# Designing an antibody against a DUF4279 protein

An asparagine in a surface loop marks this site on the DUF4279 domain-containing protein from Alteromonadales, offering hydrogen bonds from both its side chain and its backbone. The starting antibody Fv met that loop and nearby hydrophobic residues with its heavy chain, while its light chain rested against a lysine-bearing helix.

Target sequence: MPIYIKVEGSEETIATLSKGVWDLPSQIKELESWIFENSSNLPSSNYIADVGFSIRENACGGGAILSPKAMSLMGKLGVKLYLSEYGE

Starting antibody: VH: QVQLVQSGAEVKKPGASVKVSCKASGYTIKVQVIHWVRQAPGQGLEWMGYIFPVIDQTSYHQNFKDRVTMTRDTSISTAYMELSRLRSDDTAVYYCARFAVTPSDSTNRNIWGQGTTVTVSS VL: DIVMSQSPSSLSASVGDRVTITCKSSQSLLLGPDVESFLAWYQQKPGKSPKLLIYWESTRASGVPDRFSGSGSGTDFTLTISSLQPEDFATYYCQQYLEGQTFGQGTKLEIK

Here is the predicted structure of the unmutated complex.
Amino acid sequence: MPIYIKVEGSEETIATLSKGVWDLPSQIKELESWIFENSSNLPSSNYIADVGFSIRENACGGGAILSPKAMSLMGKLGVKLYLSEYGE
Amino acid sequence: QVQLVQSGAEVKKPGASVKVSCKASGYTIKVQVIHWVRQAPGQGLEWMGYIFPVIDQTSYHQNFKDRVTMTRDTSISTAYMELSRLRSDDTAVYYCARFAVTPSDSTNRNIWGQGTTVTVSS
Amino acid sequence: DIVMSQSPSSLSASVGDRVTITCKSSQSLLLGPDVESFLAWYQQKPGKSPKLLIYWESTRASGVPDRFSGSGSGTDFTLTISSLQPEDFATYYCQQYLEGQTFGQGTKLEIK
Repeated sequence: MPIYIKVEGSEETIATLSKGVWDLPSQIKELESWIFENSSNLPSSNYIADVGFSIRENACGGGAILSPKAMSLMGKLGVKLYLSEYGE
Repeated sequence: QVQLVQSGAEVKKPGASVKVSCKASGYTIKVQVIHWVRQAPGQGLEWMGYIFPVIDQTSYHQNFKDRVTMTRDTSISTAYMELSRLRSDDTAVYYCARFAVTPSDSTNRNIWGQGTTVTVSS
Repeated sequence: DIVMSQSPSSLSASVGDRVTITCKSSQSLLLGPDVESFLAWYQQKPGKSPKLLIYWESTRASGVPDRFSGSGSGTDFTLTISSLQPEDFATYYCQQYLEGQTFGQGTKLEIK
């Protein structure tokens, strides 16, 4: 499921990432890249990064890593991470 | 192909207002932040403020907050900067700019309009 | 406002020279650990819009030759051109984007 980047106060998606990608580790990597490339232009506001991911059948307690750099930039910008888990 | 295309040169008298347009070509500006920067003849770049069209959020530099208004018309992918009570030291080239790109147009990270020359003279 | 001070105001150099331009901010441009400084460098040729060279202190923009490099600390920054080319004649600006936007006053580079 794509990642949708939205800003509170609008129905519009300001960016769509990870089209056709459902695994959380790949999605988080793309989100971090987007944050790094766009944080110089975006004002502080109320953003939502809406991540819908599939439960991986062979996951064994694994997950995705959100780096301190990404968390610092998300904090500066006001990006909330909205995680939605989808079953099989 | 992403471009920012600005309106043509303007000649104004002191005390008048000027409204410069900035039209996005090849995409909508609705979801992009548009910055305005000016440059007086022989001088450096001076940031004026931004508009975030999707939520009509603006922020203006203190030097302009009393005289500048930034607006948008998302239906025609156009941003506007209006500067009022013009004086001779407002003579400058005025640029609109986008400083970053989204993945949907990842070929360009930084886009500037061609500039609009505004001359303020008696 | 975060004030950005560039030096020199102008310089002349020959093709092949190594050139450095410095920029100092009135306060740190670091947000936290592991975050690069909120600092960009632009090139502007006469009659043209500015062109981004470097952002995040040291990251080259796409299509920018590797002879351009950026470095610095939280307040002191340097743009280096390792081997000056004739097309590098321009004015160079630093920019902070941590709080609002502020440009340095510019450095005019003339090729002898």

All structures and binding outcomes here are computational predictions, and none has been measured. Residues are numbered sequentially along each chain, without an antibody numbering scheme. Each variant was built from and compared with the current lead, initially the starting antibody.

## Light-chain L31K + T59D

Light-chain L31K + T59D ranked far worse and was dropped. The CDR-L1 leucine had rested on the target's helical S72, L73 and K76, whereas the threonine had no stable contact. The variant could not be placed reliably. A positive charge near target K76 may have been unfavorable, but neither mutation was tested alone.

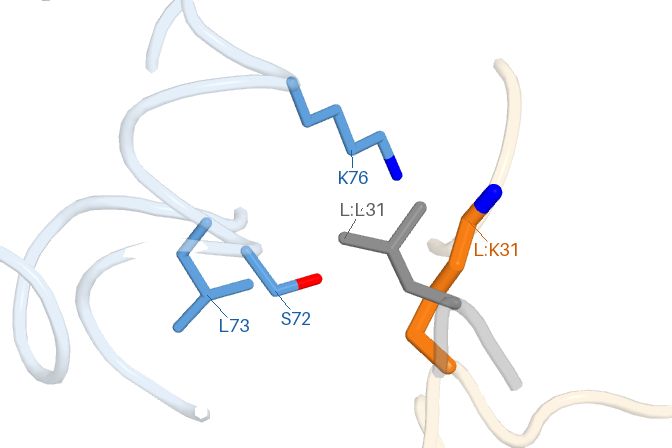
Light-chain L31K, with the old side chain in gray, the new one in orange and target S72, L73 and K76 in blue. Each close-up shows one of several predicted models, with close polar atoms joined by dashes; the discussion ignores those that don't recur across predictions.

## Heavy-chain H35Y + F52N

Heavy-chain H35Y + F52N was predicted to be very harmful. The histidine had hydrogen-bonded to the loop asparagine, target N41, and the phenylalanine had covered target V7, I14, P43 and Y47. No dependable binding pose emerged, perhaps because tyrosine crowded the loop or asparagine left the hydrophobic patch bare.

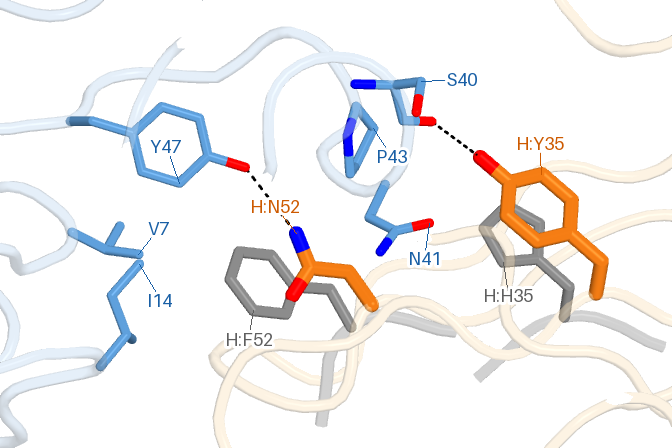
Heavy-chain H35Y + F52N with target V7, I14, S40, N41, P43 and Y47.

## Heavy-chain V33Y

Heavy-chain V33Y ranked far lower. Valine had fitted against target L42 and P43, and with tyrosine the antibody's placement became uncertain. This CDR-H1 position probably lacked room for a ring.

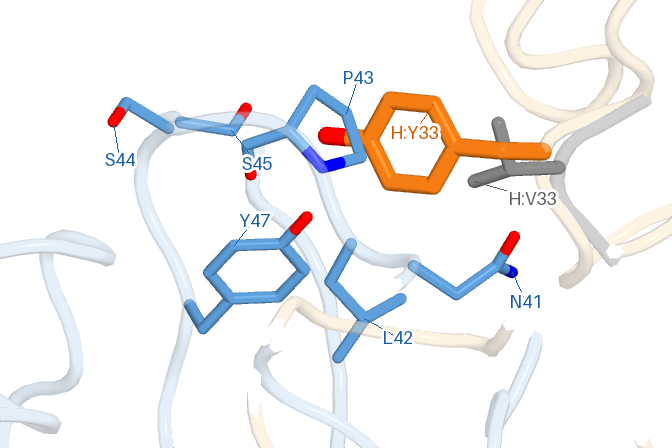
Heavy-chain V33Y, overlaid on the earlier pose, with target N41, L42, P43 and Y47.

## Heavy-chain I55N

Heavy-chain I55N ranked better and became the current lead. In CDR-H2, isoleucine had touched target V7 and G9, and asparagine kept the V7 contact. Elsewhere, heavy-chain Q32 gained a hydrogen bond to target N41 as heavy-chain H35 lost one, and some packing shifted. A polar group may suit the nearby target backbone, although the contacts gave no clear explanation.

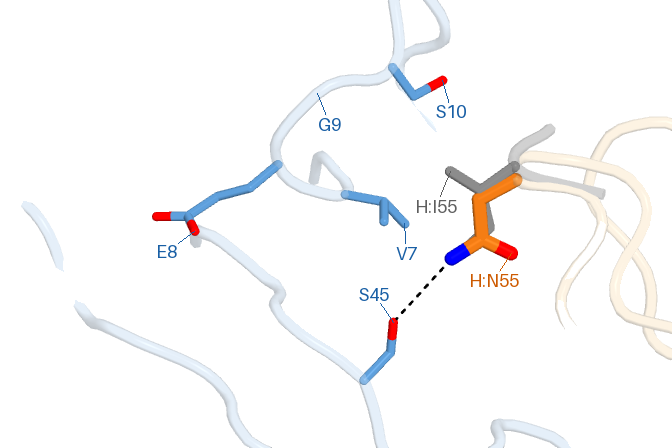
Heavy-chain I55N beside target V7, E8, G9, S10 and S45.

## Light-chain E36D

Light-chain E36D was predicted to be harmless, ranking about level, and was not kept. Glutamate had formed a salt bridge with target K69, while the shorter aspartate made no lasting contact. That bridge therefore appeared dispensable, though new CDR-H3 contacts with target E37 and S40 may have compensated.

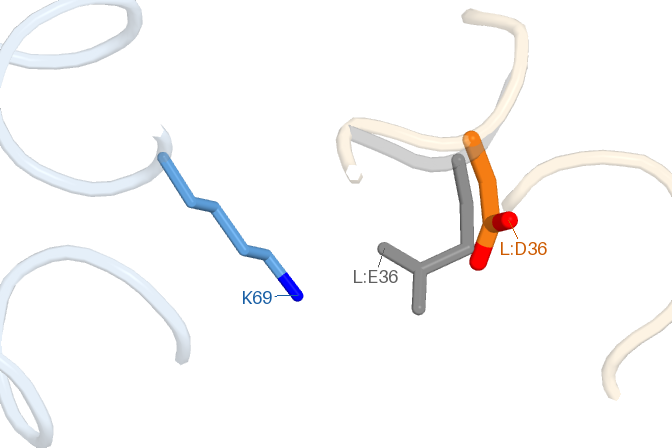
Light-chain E36D and target K69.

## Heavy-chain Q57N + P103L

Heavy-chain Q57N + P103L was predicted to impair binding severely. Glutamine had hydrogen-bonded to target S45 and the backbone of S44, and the CDR-H3 proline had leaned on target E37. The modelled complex was too uncertain to interpret. A shorter amide might not reach the serines, and removing proline might reshape its loop.

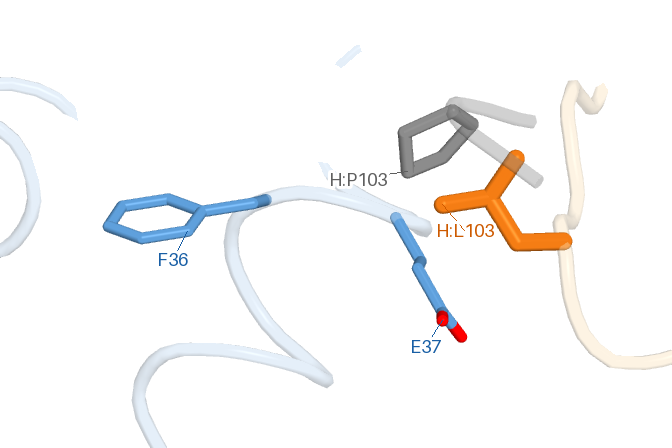
Heavy-chain P103L, overlaid on the earlier pose, with target F36 and E37.

## Heavy-chain V54P

Heavy-chain V54P was predicted to be helpful and was carried forward. Valine had contacted target E12 and I14. Proline retained I14 and added a hydrogen bond from its own backbone to target S10, while neighboring heavy-chain N55 gained one to the backbone of target E8. Because proline restricts backbone rotation, it may have held CDR-H2 in a shape suited to both bonds.

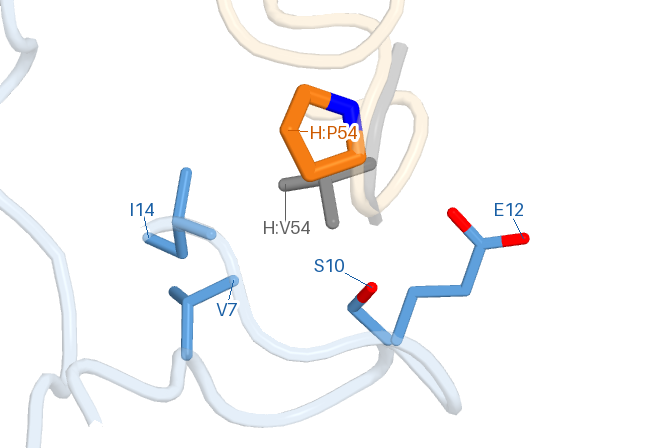
Heavy-chain V54P among target V7, S10, E12 and I14.

## Heavy-chain S104G + light-chain E36D

Heavy-chain S104G + light-chain E36D ranked about the same, leaving the current lead in place. The serine's hydrogen bond and packing with target E37 disappeared, as did the salt bridge to target K69. Such polar contacts may add little when water can satisfy the same groups.

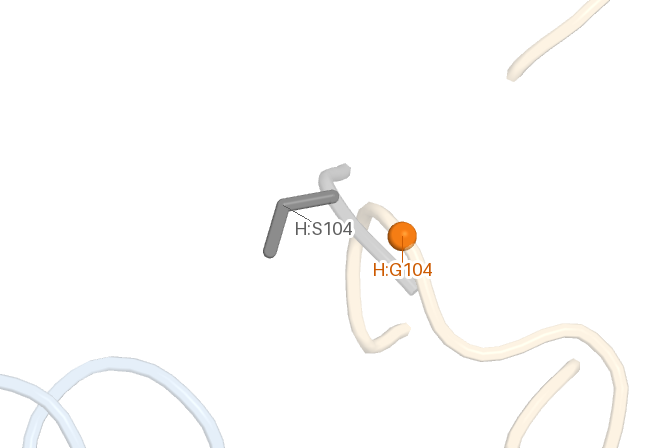
Heavy-chain S104G, with the old binder overlaid on the new pose and no target residue close enough to draw.

## Heavy-chain Q32A + S104H

Heavy-chain Q32A + S104H ranked lower. Alanine only grazed target N41, where glutamine had made a hydrogen bond, and histidine lost the serine's hold on target E37. Since losing that hold had just been tolerated, the missing N41 bond or the histidine's bulk seemed a likelier cause.

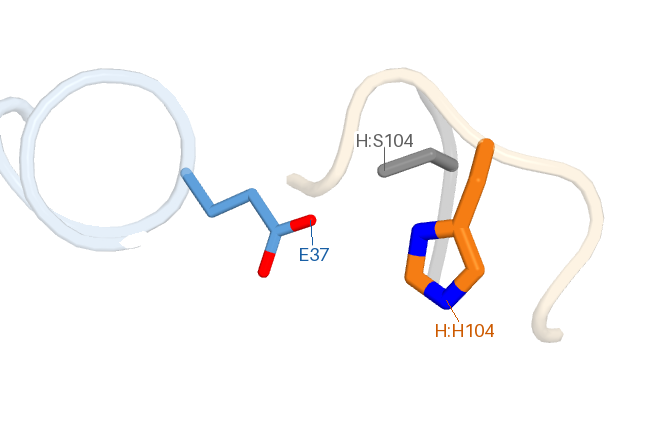
Heavy-chain S104H near target E37.

## Heavy-chain V33T + light-chain Y97W

Heavy-chain V33T + light-chain Y97W was predicted to improve binding, and both mutations joined the current lead. Valine had lain against target N41, L42 and P43. Threonine concentrated on N41, adding hydrogen bonds that involved the backbone of each residue. In CDR-L3, tryptophan rested on target S40 as tyrosine had. Threonine's polarity at valine's size plausibly suited the loop, but either mutation could have supplied the gain.

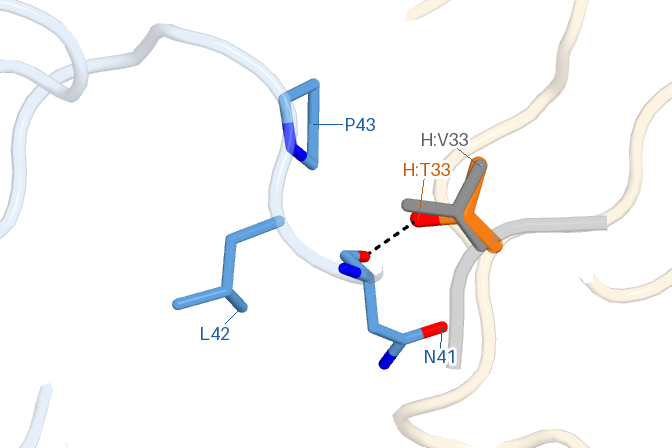
Heavy-chain V33T against target N41, L42 and P43.

## Light-chain G32R

Light-chain G32R ranked worse. Glycine had scarcely reached target S72, whereas arginine pressed against it and formed a hydrogen bond. Other contacts came and went, with losses including the salt bridge from heavy-chain K30 to target E12. Accommodating the long side chain may have disturbed the wider fit.

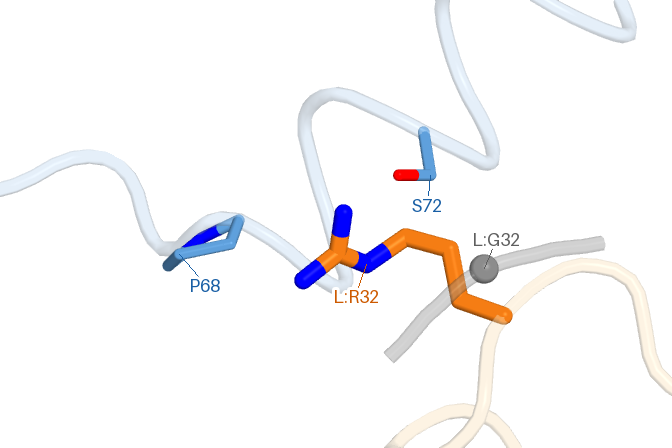
Light-chain G32R with target P68 and S72.

## Heavy-chain N55R

Heavy-chain N55R was predicted to be strongly harmful. By then, asparagine was hydrogen-bonded to target S45 and the backbone of E8. Arginine lay along target V7 and G9 without either bond, and heavy-chain P54 lost its contacts with target S10 and I14. This position seemed to prefer a compact amide to either hydrophobic isoleucine or long, charged arginine.

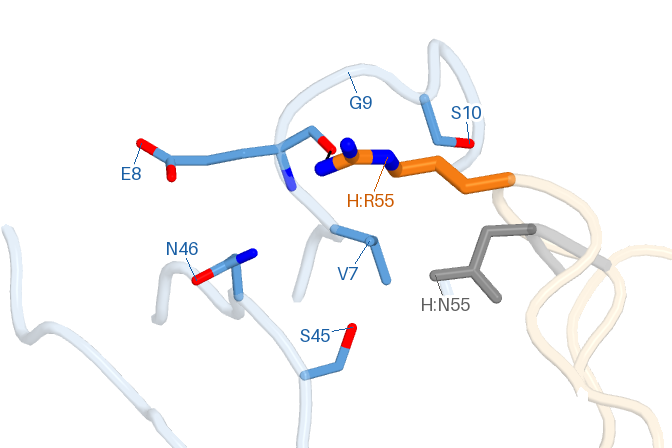
Heavy-chain N55R with target V7, E8, G9, S10, S45 and N46.

## Heavy-chain P54K

Heavy-chain P54K ranked much lower. Proline had engaged target S10 and I14, and the lysine variant found no reliable pose. Flexible, charged lysine presumably fitted beside I14 less well than valine or proline, despite the acidic target E12 nearby.

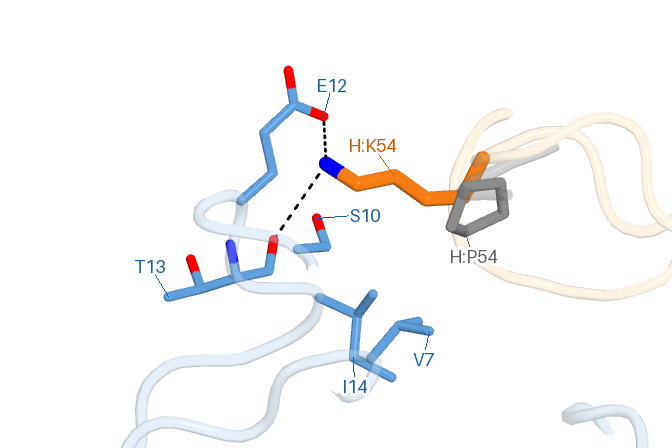
Heavy-chain P54K with target V7, S10, E12, T13 and I14.

## Heavy-chain A100H + light-chain E36D

Heavy-chain A100H + light-chain E36D ranked higher and became the current lead. Alanine had simply touched target N41. Histidine settled against target S40 and hydrogen-bonded to that residue's backbone, while its own backbone bonded to N41. Aspartate again gave up the salt bridge to target K69. Because light-chain E36D alone had been neutral in an earlier lead, the histidine was the likelier contributor.

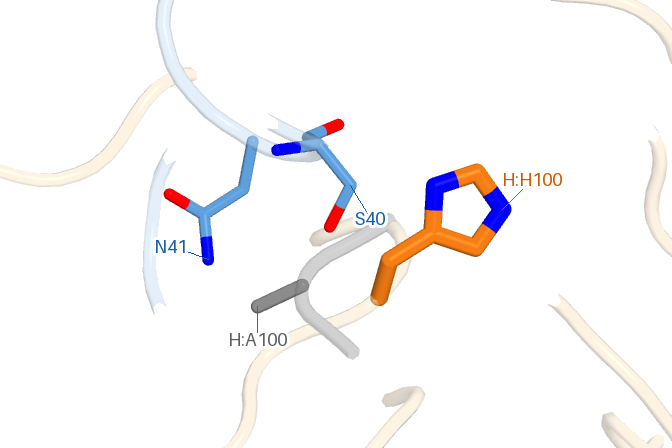
Heavy-chain A100H beside target S40 and N41.

## Heavy-chain T102R + light-chain W56Q

Heavy-chain T102R + light-chain W56Q was predicted to impair binding greatly. Threonine had hydrogen-bonded to the backbone of target E37, a residue that arginine only brushed. The CDR-L2 tryptophan had covered target S40, and glutamine found no consistent partner. Either loss could have mattered, and new CDR-H3 contacts with E37 apparently did not make up the difference.

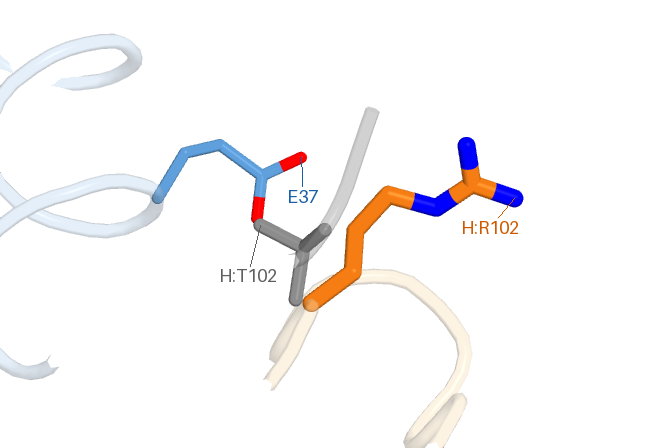
Heavy-chain T102R near target E37.

## Heavy-chain Q57E + H100T

Heavy-chain Q57E + H100T ranked far worse. Glutamate touched target P43 but lost glutamine's hydrogen bonds to target S44 and S45, possibly because a carboxylate cannot donate one. Threonine contacted target N38 in place of histidine's bonds to target S40 and N41. Their individual effects could not be separated.

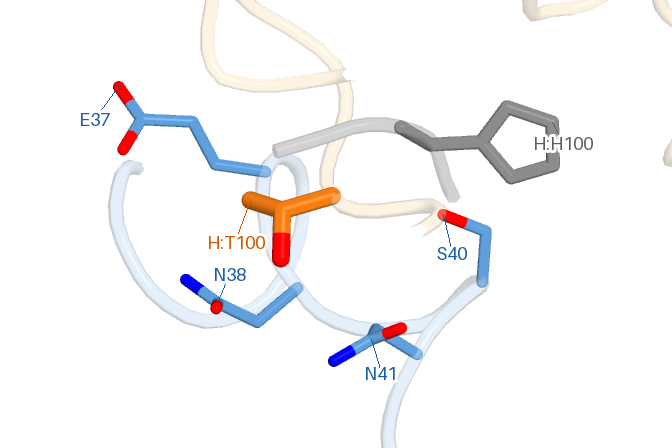
Heavy-chain H100T, with the old binder overlaid on the new pose, beside target E37, N38, S40 and N41.

## Heavy-chain F52V

Heavy-chain F52V was predicted to be highly harmful. Phenylalanine had spanned target V7, L42, P43 and Y47, and the valine variant yielded no trustworthy complex. Together with the earlier asparagine-containing variant, this suggested that the patch needs a broad hydrophobic side chain.

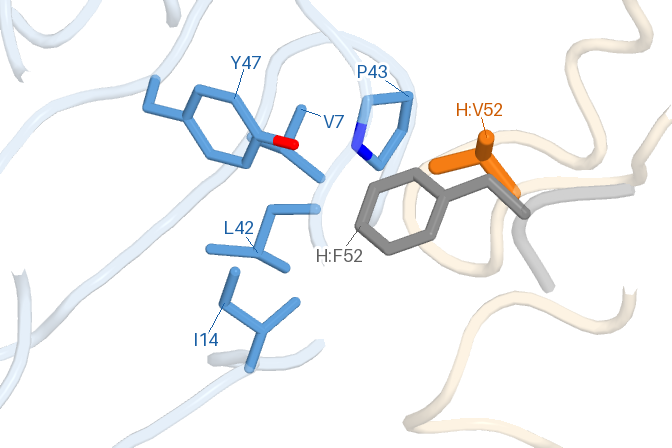
Heavy-chain F52V, overlaid on the earlier pose, with target V7, I14, L42, P43 and Y47.

## The final design

The best design combined heavy-chain V33T + V54P + I55N + A100H with light-chain E36D + Y97W. It ranked far better than the start, and its interface was predicted with confidence.

Final antibody: VH: QVQLVQSGAEVKKPGASVKVSCKASGYTIKVQTIHWVRQAPGQGLEWMGYIFPPNDQTSYHQNFKDRVTMTRDTSISTAYMELSRLRSDDTAVYYCARFHVTPSDSTNRNIWGQGTTVTVSS VL: DIVMSQSPSSLSASVGDRVTITCKSSQSLLLGPDVDSFLAWYQQKPGKSPKLLIYWESTRASGVPDRFSGSGSGTDFTLTISSLQPEDFATYYCQQWLEGQTFGQGTKLEIK

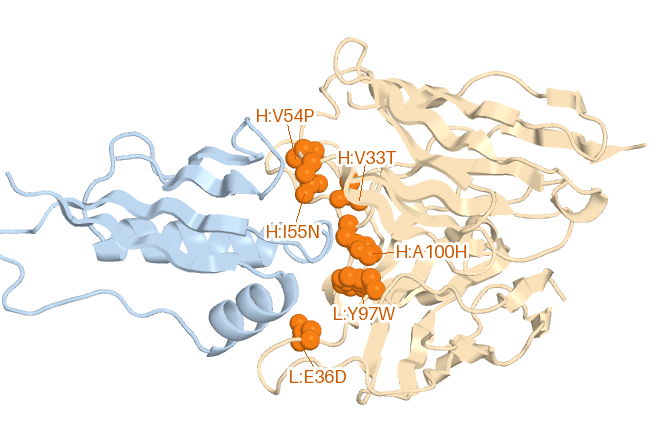
The final complex, with the target in pale blue, the binder in pale orange and side chains changed from the start as orange spheres.

## What this target wants from a binder

The predictions favored an aromatic anchor surrounded by hydrogen bonds to the target's loops. Heavy-chain F52 provided the anchor over target V7, L42, P43 and Y47. Beside it, rigid heavy-chain P54 and compact, polar N55 engaged the target's E8 to S10 loop. Small heavy-chain T33 and the hydrogen-bonding H100 addressed the backbone of target N41 and S40, although both arrived in paired mutations.

Paired variants also supported, less directly, keeping heavy-chain Q57 and T102 for hydrogen bonds, light-chain L31 as a hydrophobic contact on the helix, and aromatic light-chain W56 and W97 against target S40. The salt bridge to target K69 appeared optional.

The predictions argued against shrinking the anchor, putting a large ring at heavy-chain position 33, or introducing long, positively charged side chains at the interface. Every variant that added lysine or arginine ranked lower, even when the new residue made a hydrogen bond of its own.